# Side-chain mutations in a minibinder for a universal stress protein

The target was a universal stress protein from Chloroflexota, and its sequence may represent one domain of the full protein.

Target sequence: MATTSRYKKIVVPVDGSGWSERAIPHAADIARANDAEVILLHVFRPPAHEFTGEIALAGQDEQLNQLREQAKQYLMSLRNQLRSQDIKCRVQFIEGHGIANLICDYVNEEDVDLVVMSTHGRTGLARWLFGSVAHKVVQGVKVPVLLVRPDRED

The binding site combined a strand near the target's C terminus with neighboring helices and loops. The binder was a 67-residue miniprotein.

Starting binder sequence: SPVIPTIEHIQKVPFGGKLKYLIRVEVEFAGRKYPFTMIANMDDNIPDAVRDHADDIAGMIDYFDNQ

Folding the sequences together gives this model.
Amino acid sequence: MATTSRYKKIVVPVDGSGWSERAIPHAADIARANDAEVILLHVFRPPAHEFTGEIALAGQDEQLNQLREQAKQYLMSLRNQLRSQDIKCRVQFIEGHGIANLICDYVNEEDVDLVVMSTHGRTGLARWLFGSVAHKVVQGVKVPVLLVRPDRED
Amino acid sequence: SPVIPTIEHIQKVPFGGKLKYLIRVEVEFAGRKYPFTMIANMDDNIPDAVRDHADDIAGMIDYFDNQ
Repeated sequence: MATTSRYKKIVVPVDGSGWSERAIPHAADIARANDAEVILLHVFRPPAHEFTGEIALAGQDEQLNQLREQAKQYLMSLRNQLRSQDIKCRVQFIEGHGIANLICDYVNEEDVDLVVMSTHGRTGLARWLFGSVAHKVVQGVKVPVLLVRPDRED
Repeated sequence: SPVIPTIEHIQKVPFGGKLKYLIRVEVEFAGRKYPFTMIANMDDNIPDAVRDHADDIAGMIDYFDNQ
């Protein structure tokens, strides 16, 4: 090895969009070079936007559980793809509101060395338009962020 | 406010089978320090590439802070 490794635990936030998933190949290549673990992090935001102690209609509870399970299956599929490439990989599922804050809390509390993420989220169209999540993560974490952009290899 | 990058570490990493630099940089801007990494090609002038990227990050921060 020609250089000293600095990256052993790499977080990749994913939201189910192709834009967020563009970060995965970069994280995988860095992980391979550093014998690092990739953590695919997904924050599931429930469709009901209010936190109450009440359960709505029973059918809505079942639908919410189906969406939650679909999100977990999505993460496991991405993990399995990386593991098939001999990349050490696990998933982290977090449910809640305040996506950027939850990402920052995880990164700052879990000995993460690097965040690799897209500058764009679910709608990601403009080259220089950062989503509020990426902006808040850059300002809220204490570790380096690699931002993946559509017009260049980062 | 001046944008002041400091190179902290450089590593060669194959991205898609093509060898590139992975560079850890600390950027000082508007009284704060931001750690980030960037990718540069083998034929890039590294100080120039780092300055360009640091200017991009500072521009992003400044844009959102002024909205």

In the starting model, binder Thr37 paired its backbone with that of target Val145. The binder's first two strands lay against target residues including Tyr7, Ile30 and Ala33, while its helix reached target Phe130, His135 and Arg149.

All structures and binding effects described here, however reasonable, were computed and not measured. Each variant carried one mutation and was compared with the parent, the best design up to that point.

## F15I

Replacing Phe15 with isoleucine in the binder's first strand was predicted to improve binding. The phenyl ring had rested against target His26, Asp29 and Ile30, whereas isoleucine touched only His26. Elsewhere, binder Thr37 exchanged its packing against target Tyr7 and Pro144 for a hydrogen bond to Tyr7.

The reduced contact does not explain the gain, although β-branched residues such as isoleucine generally suit strands. F15I was carried forward in the new parent.

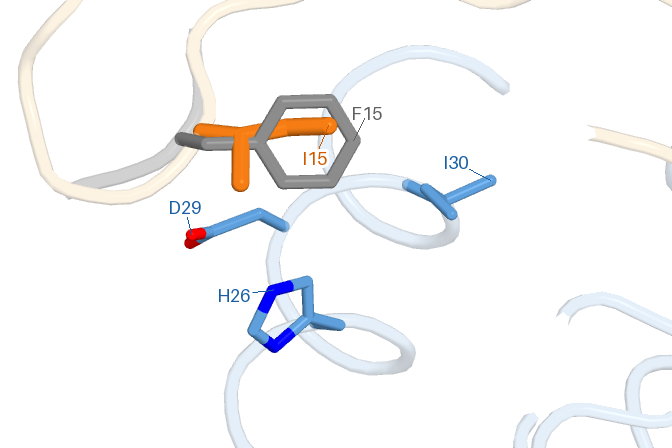
F15I is shown with the old side chain in gray, the new one in orange, and target His26, Asp29 and Ile30 in blue. Throughout, dashed lines are the polar contacts of just the one model drawn; a bond that most other predictions lack is treated as absent in the text.

## D56P

Proline in place of Asp56, in the binder's helix, was predicted to destabilize the complex severely. Aspartate had formed a salt bridge with target Arg149, while proline merely grazed target Phe130. Proline lacks both a charge and the amide hydrogen needed for helical hydrogen bonding, so the mutation may have disturbed the helix as well as removing the ion pair. Asp56 was retained.

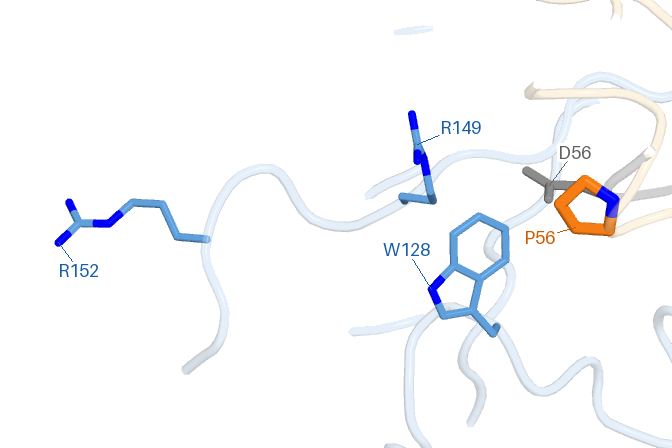
D56P is shown with target Trp128, Arg149 and Arg152.

## H9W

When His9 in the binder's first strand became tryptophan, predicted affinity was much lower. Histidine had lain against target Arg6 and hydrogen-bonded to it. The variant could not be placed reliably on the target, leaving its contacts unknown. Tryptophan is larger and has no ring nitrogen able to accept a hydrogen bond, either of which might have mattered. The parent kept histidine.

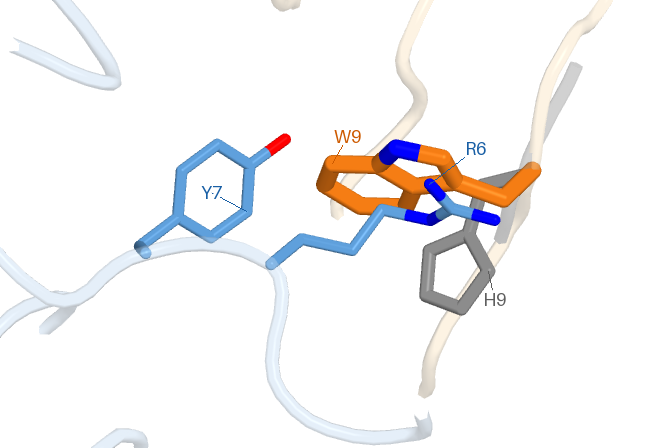
H9W is superimposed on the parent's pose beside target Arg6 and Tyr7.

## Q11E

Changing binder Gln11, also in the first strand, to glutamate was predicted to impair binding greatly. Both side chains hydrogen-bonded to target Asn34, and the variant even added contacts from binder Thr37 to target Leu146 and from binder Phe64 to target Gly131.

These contacts leave the loss unexplained. One possibility is that a carboxylate paid a greater price than a neutral amide for shedding water at the interface. The mutation was not kept.

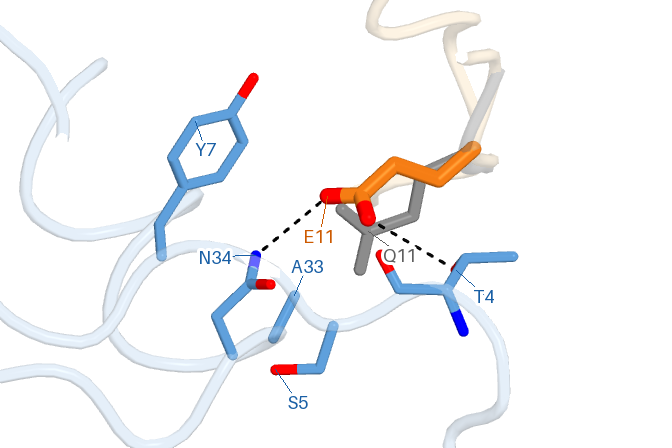
Q11E appears with target Thr4, Ser5, Tyr7, Ala33 and Asn34.

## R24K

With lysine substituted for Arg24 in the binder's second strand, the modelled interface deteriorated. Arginine had touched target Pro144 while lying near the like charge of target Arg6. Lysine kept the proline contact without that close approach, and binder Thr37 gained contact with target Leu146.

Relieving repulsion would ordinarily help, so the cause was unclear. The flat guanidinium group may have covered the proline better than lysine could. Arg24 stayed.

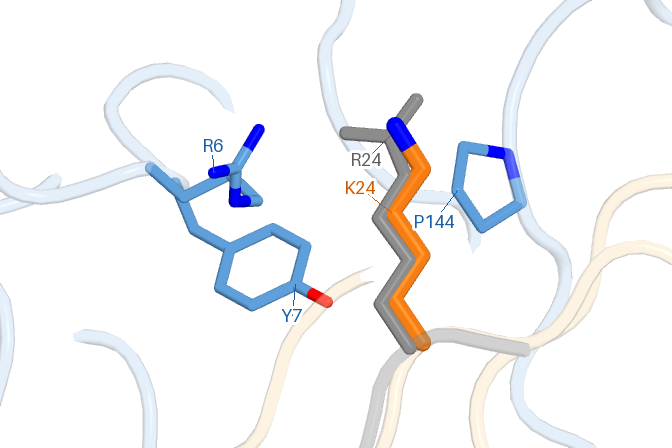
R24K is drawn beside target Arg6, Tyr7 and Pro144.

## I15K

Mutation of binder Ile15 to lysine lowered predicted affinity sharply. Isoleucine had supplied a nonpolar contact with target His26, but the lysine variant yielded no dependable binding geometry. A flexible, charged side chain was probably a poor substitute at a position where both phenylalanine and isoleucine had offered a hydrophobic surface. The parent retained Ile15.

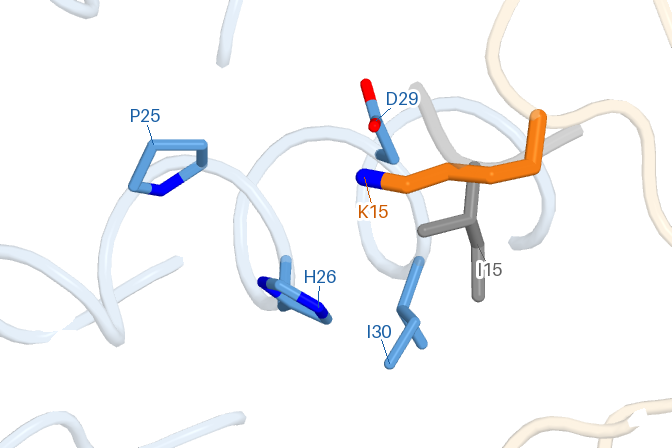
I15K is overlaid on the parent's pose with target Pro25, His26, Asp29 and Ile30.

## F64Y

Tyrosine in place of Phe64, in the binder's helix, left predicted affinity about the same. The ring still lay against target His135, and tyrosine added a hydrogen bond to the backbone of target Phe130. Such a bond often just replaces one made to water, which could explain the absence of a net benefit. F64Y was not carried forward.

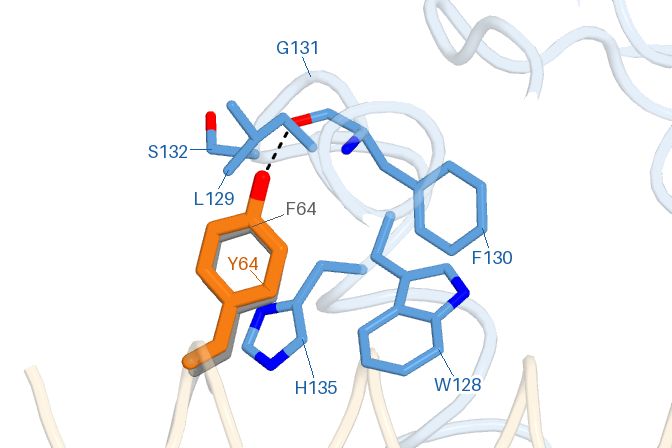
F64Y is shown among target Trp128, Leu129, Phe130, Gly131, Ser132 and His135.

## Q11R

Exchanging binder Gln11 for arginine was predicted to destabilize the complex strongly. The parent's glutamine hydrogen-bonded to target Asn34, whereas the variant's placement was too uncertain for contacts to be assigned. Since glutamate had also fared badly, the position appeared to favor a neutral amide over a charge of either sign. The parent was unchanged.

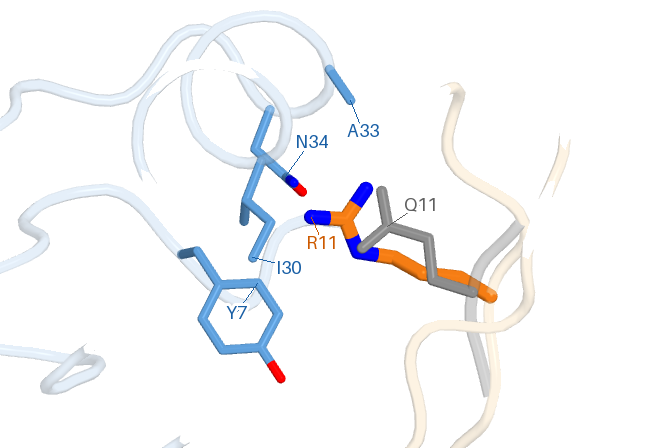
Q11R is laid onto the parent's pose near target Tyr7, Ile30, Ala33 and Asn34.

## V13Y

Introducing tyrosine at Val13 in the binder's first strand made the modelled interface deteriorate markedly. Valine had sat against Ala33 on a target helix, and no trustworthy arrangement emerged for the variant. A contact with alanine can bring two backbones close together, so there may have been too little room for a large aromatic ring. Valine was retained.

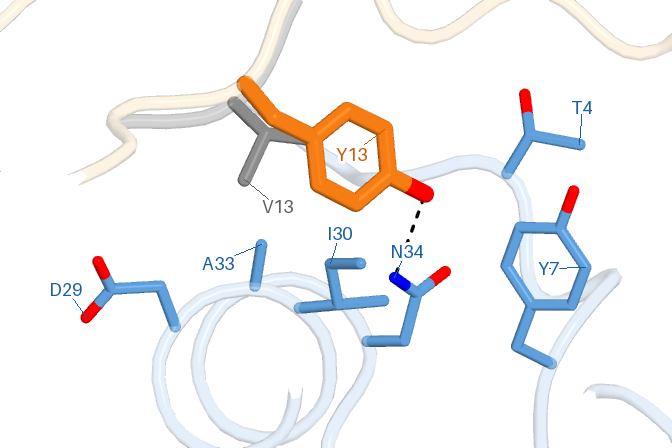
V13Y appears with target Thr4, Tyr7, Asp29, Ile30, Ala33 and Asn34.

## Y34D

Converting Tyr34 in the binder's third strand to aspartate was predicted to impair binding severely. Tyrosine had only brushed target Val138 and Gln139, and aspartate made no persistent contact. Binder Thr37 lost its hydrogen bond to target Tyr7, although binder Val13 and Phe64 gained contacts with target Ile30 and Gly131, respectively.

So light a contact seems insufficient to explain the loss. Tyrosine may have supported the binder's own fold, a role for which aspartate, a poor strand former, is ill suited. The mutation was discarded.

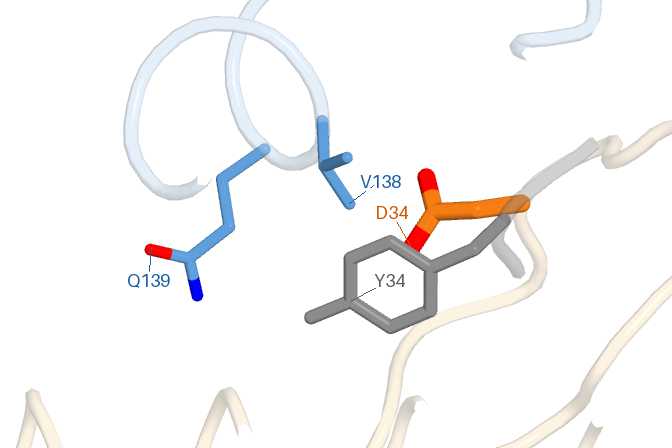
Y34D is drawn with target Val138 and Gln139.

## V13I

Lengthening binder Val13 to isoleucine had no appreciable effect on predicted binding. Isoleucine preserved the contact with target Ala33 and also reached target Ile30, while binder Thr37 picked up target Leu146. Together with V13Y, this suggested room for an extra methylene group but not for a phenol ring. The parent kept valine.

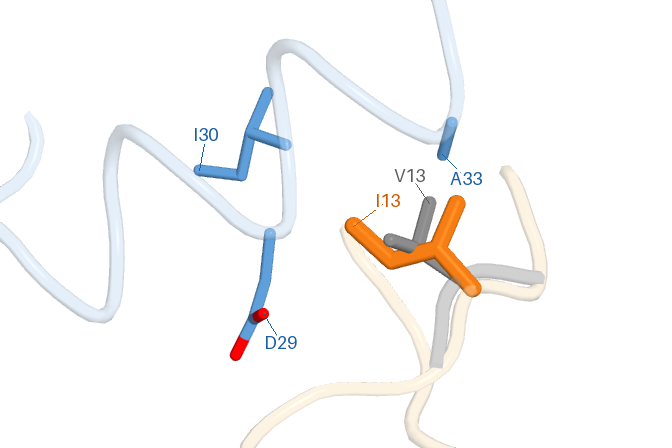
V13I is shown beside target Asp29, Ile30 and Ala33.

## Y63W

With Tyr63 of the binder's helix changed to tryptophan, the predicted stability of the complex was essentially unaltered. Neither residue maintained contact with the target, so exchanging one aromatic ring for another probably had little bearing on the interface. Tyr63 remained.

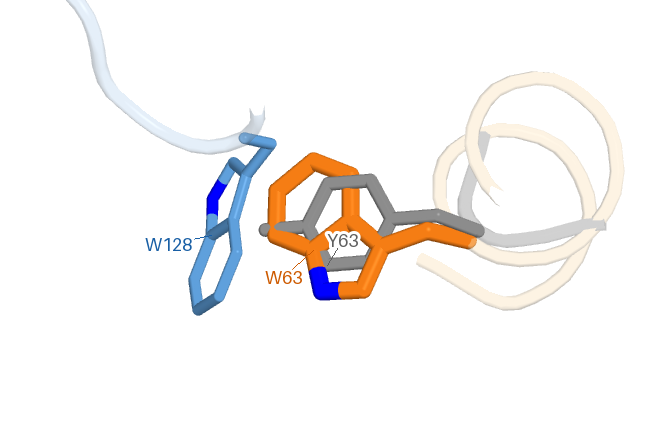
Y63W appears with target Trp128.

## Q11L

Leucine at binder position 11 gave a far lower predicted affinity than the parent's glutamine. The hydrogen bond to target Asn34 disappeared, and leucine leaned against target Arg6 instead. Leucine was neutral but could not form the bond, while glutamate had formed it but carried a charge. The position therefore seemed to require both neutrality and hydrogen bonding, and Gln11 was kept.

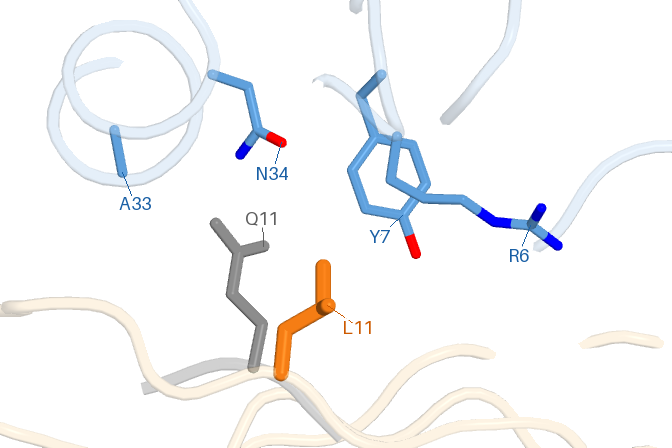
Q11L is drawn with target Arg6, Tyr7, Ala33 and Asn34.

## L22P

Substituting proline for Leu22 in the binder's second strand was predicted to destabilize the complex greatly. Leucine had nestled against target Tyr7 and Ile30, but the variant could not be positioned with confidence. Proline probably withdrew hydrophobic bulk from this patch and may also have interrupted the binder's sheet. The parent stood.

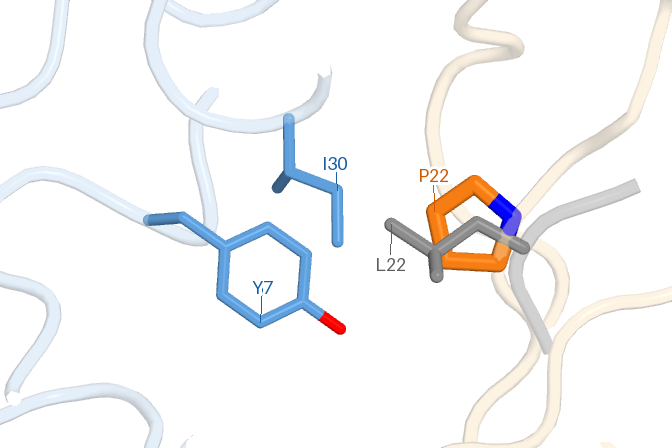
L22P is superimposed on the parent's pose with target Tyr7 and Ile30.

## F36W

When Phe36 in the binder's third strand was enlarged to tryptophan, the modelled interface deteriorated badly. Phenylalanine had touched target Val138 and Val145, whereas tryptophan touched Val138 and Leu147. Binder Val13 and Thr37 gained some packing, but the hydrogen bonds from binder Arg32 to the target Gln139 backbone and from binder Thr37 to target Tyr7 were lost. So was the salt bridge from binder Asp56 to target Arg149.

Such scattered losses suggested that the larger ring had shifted the binder on its site. F36W was not retained.

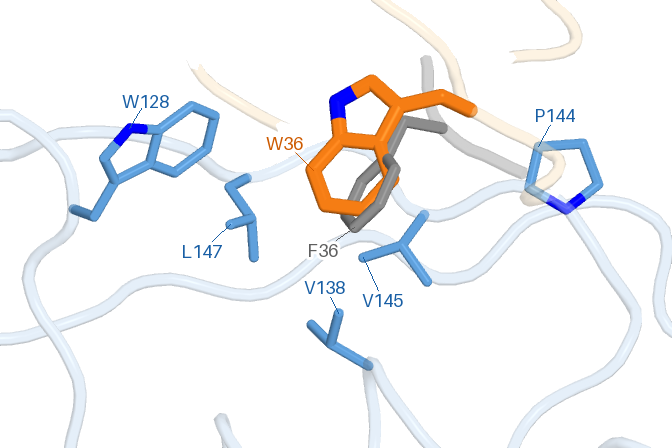
F36W is shown among target Trp128, Val138, Pro144, Val145 and Leu147.

## L22F

Phenylalanine in place of binder Leu22 was predicted to impair binding. The ring kept leucine's contacts with target Tyr7 and Ile30 and extended to target Leu114. Binder Thr37 gained contact with target Pro144 but lost its hydrogen bond to Tyr7. The added bulk may have crowded a patch shared by the two binder residues, and leucine was kept.

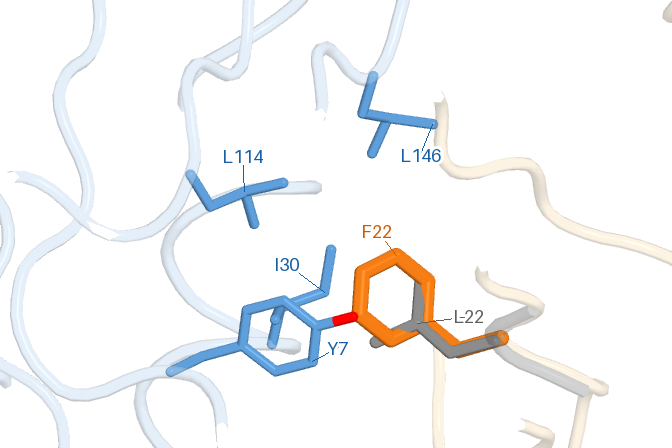
L22F appears beside target Tyr7, Ile30, Leu114 and Leu146.

## F36I

Reducing binder Phe36 to isoleucine left predicted affinity roughly level with the parent's. Isoleucine still met target Val138 but no longer reached target Val145. New contacts from binder Val13, Tyr34 and Thr37 to target Ile30, Val138 and Leu146, respectively, may have compensated. This position apparently tolerated a smaller hydrophobic residue more readily than a larger one. Phe36 stayed in the parent.

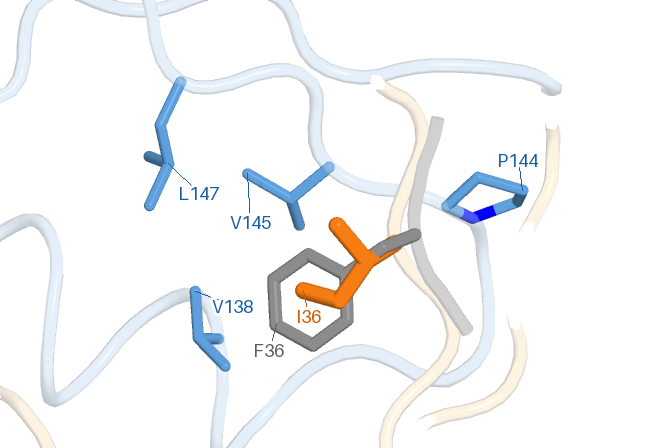
F36I is drawn with target Val138, Pro144, Val145 and Leu147.

## T37A

With Thr37 in the binder's third strand shortened to alanine, predicted affinity was higher. Threonine's hydrogen bond to target Tyr7 and its contact with target Leu114 were lost, but the backbone pairing with target Val145 survived. Alanine rested against target Leu146, and binder Val13 gained contact with target Ile30.

A methyl group may have fitted this largely nonpolar surface more comfortably than a branched side chain bearing a hydroxyl. T37A joined F15I in the new parent.

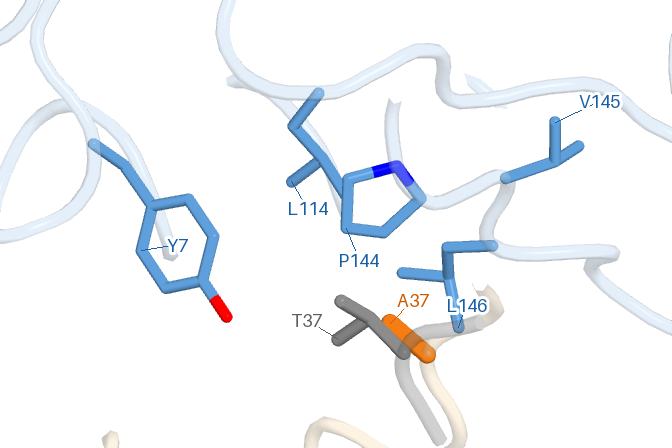
T37A is shown with target Tyr7, Leu114, Pro144, Val145 and Leu146.

## A37K

Replacing binder Ala37 with lysine was predicted to destabilize the complex severely. Alanine had paired with the target Val145 backbone and touched target Leu146, whereas the variant had no well-defined placement. A long, charged side chain probably could not be housed where the two strands met, consistent with the preference for alanine over threonine. Ala37 was retained.

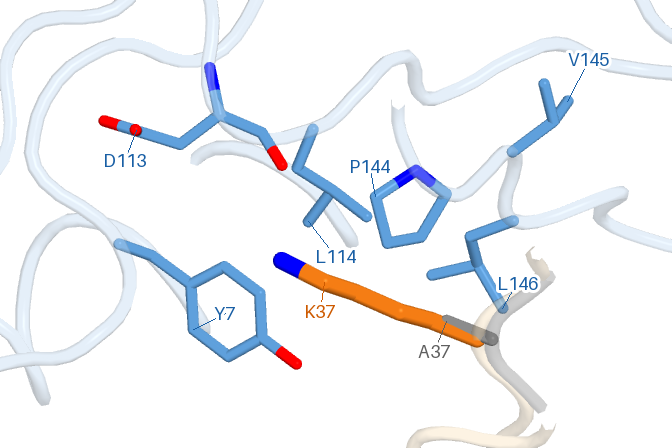
A37K is overlaid on the parent's pose with target Tyr7, Asp113, Leu114, Pro144, Val145 and Leu146.

## F15I with T37A

The best design combined F15I and T37A. Its predicted affinity was much higher than that of the starting binder, and its interface was modelled with confidence.

Final binder sequence: SPVIPTIEHIQKVPIGGKLKYLIRVEVEFAGRKYPFAMIANMDDNIPDAVRDHADDIAGMIDYFDNQ

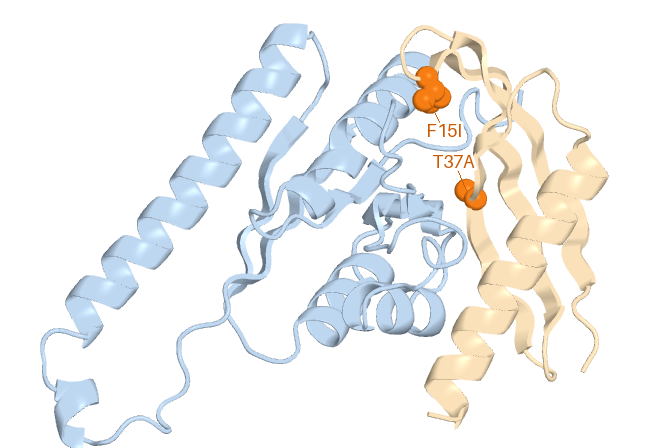
The whole final complex is shown with the target in pale blue, the binder in pale orange, and binder Ile15 and Ala37 as orange spheres.

The predictions favored a binder whose third strand paired with target Val145, with a small nonpolar residue at position 37. On either side, binder Pro35 covered target Val143 and Pro144, and binder Ile39 met target Leu146, although neither binder residue was varied. Against target Tyr7 and the helix bearing His26, Ile30 and Ala33, moderate aliphatic side chains fared best: valine or isoleucine at binder position 13, isoleucine at 15 and leucine at 22.

Among polar residues, the models favored binder Gln11 opposite target Asn34, binder Asp56 opposite target Arg149, and arginine over lysine at binder position 24. They also favored keeping binder His9 and Tyr34, with phenylalanine or isoleucine at 36, even though positions 9 and 36 were not among the final model's contacts. Conservative aromatic exchanges at binder positions 63 and 64 made little difference.

The changes to avoid, according to the predictions, were proline at binder positions 22 and 56, the tested charges at 11, 15, 34 and 37, leucine at 11, and larger aromatic side chains at 9, 13, 22 and 36. On this target, suitable size and polarity were better guides to predicted affinity than added contacts.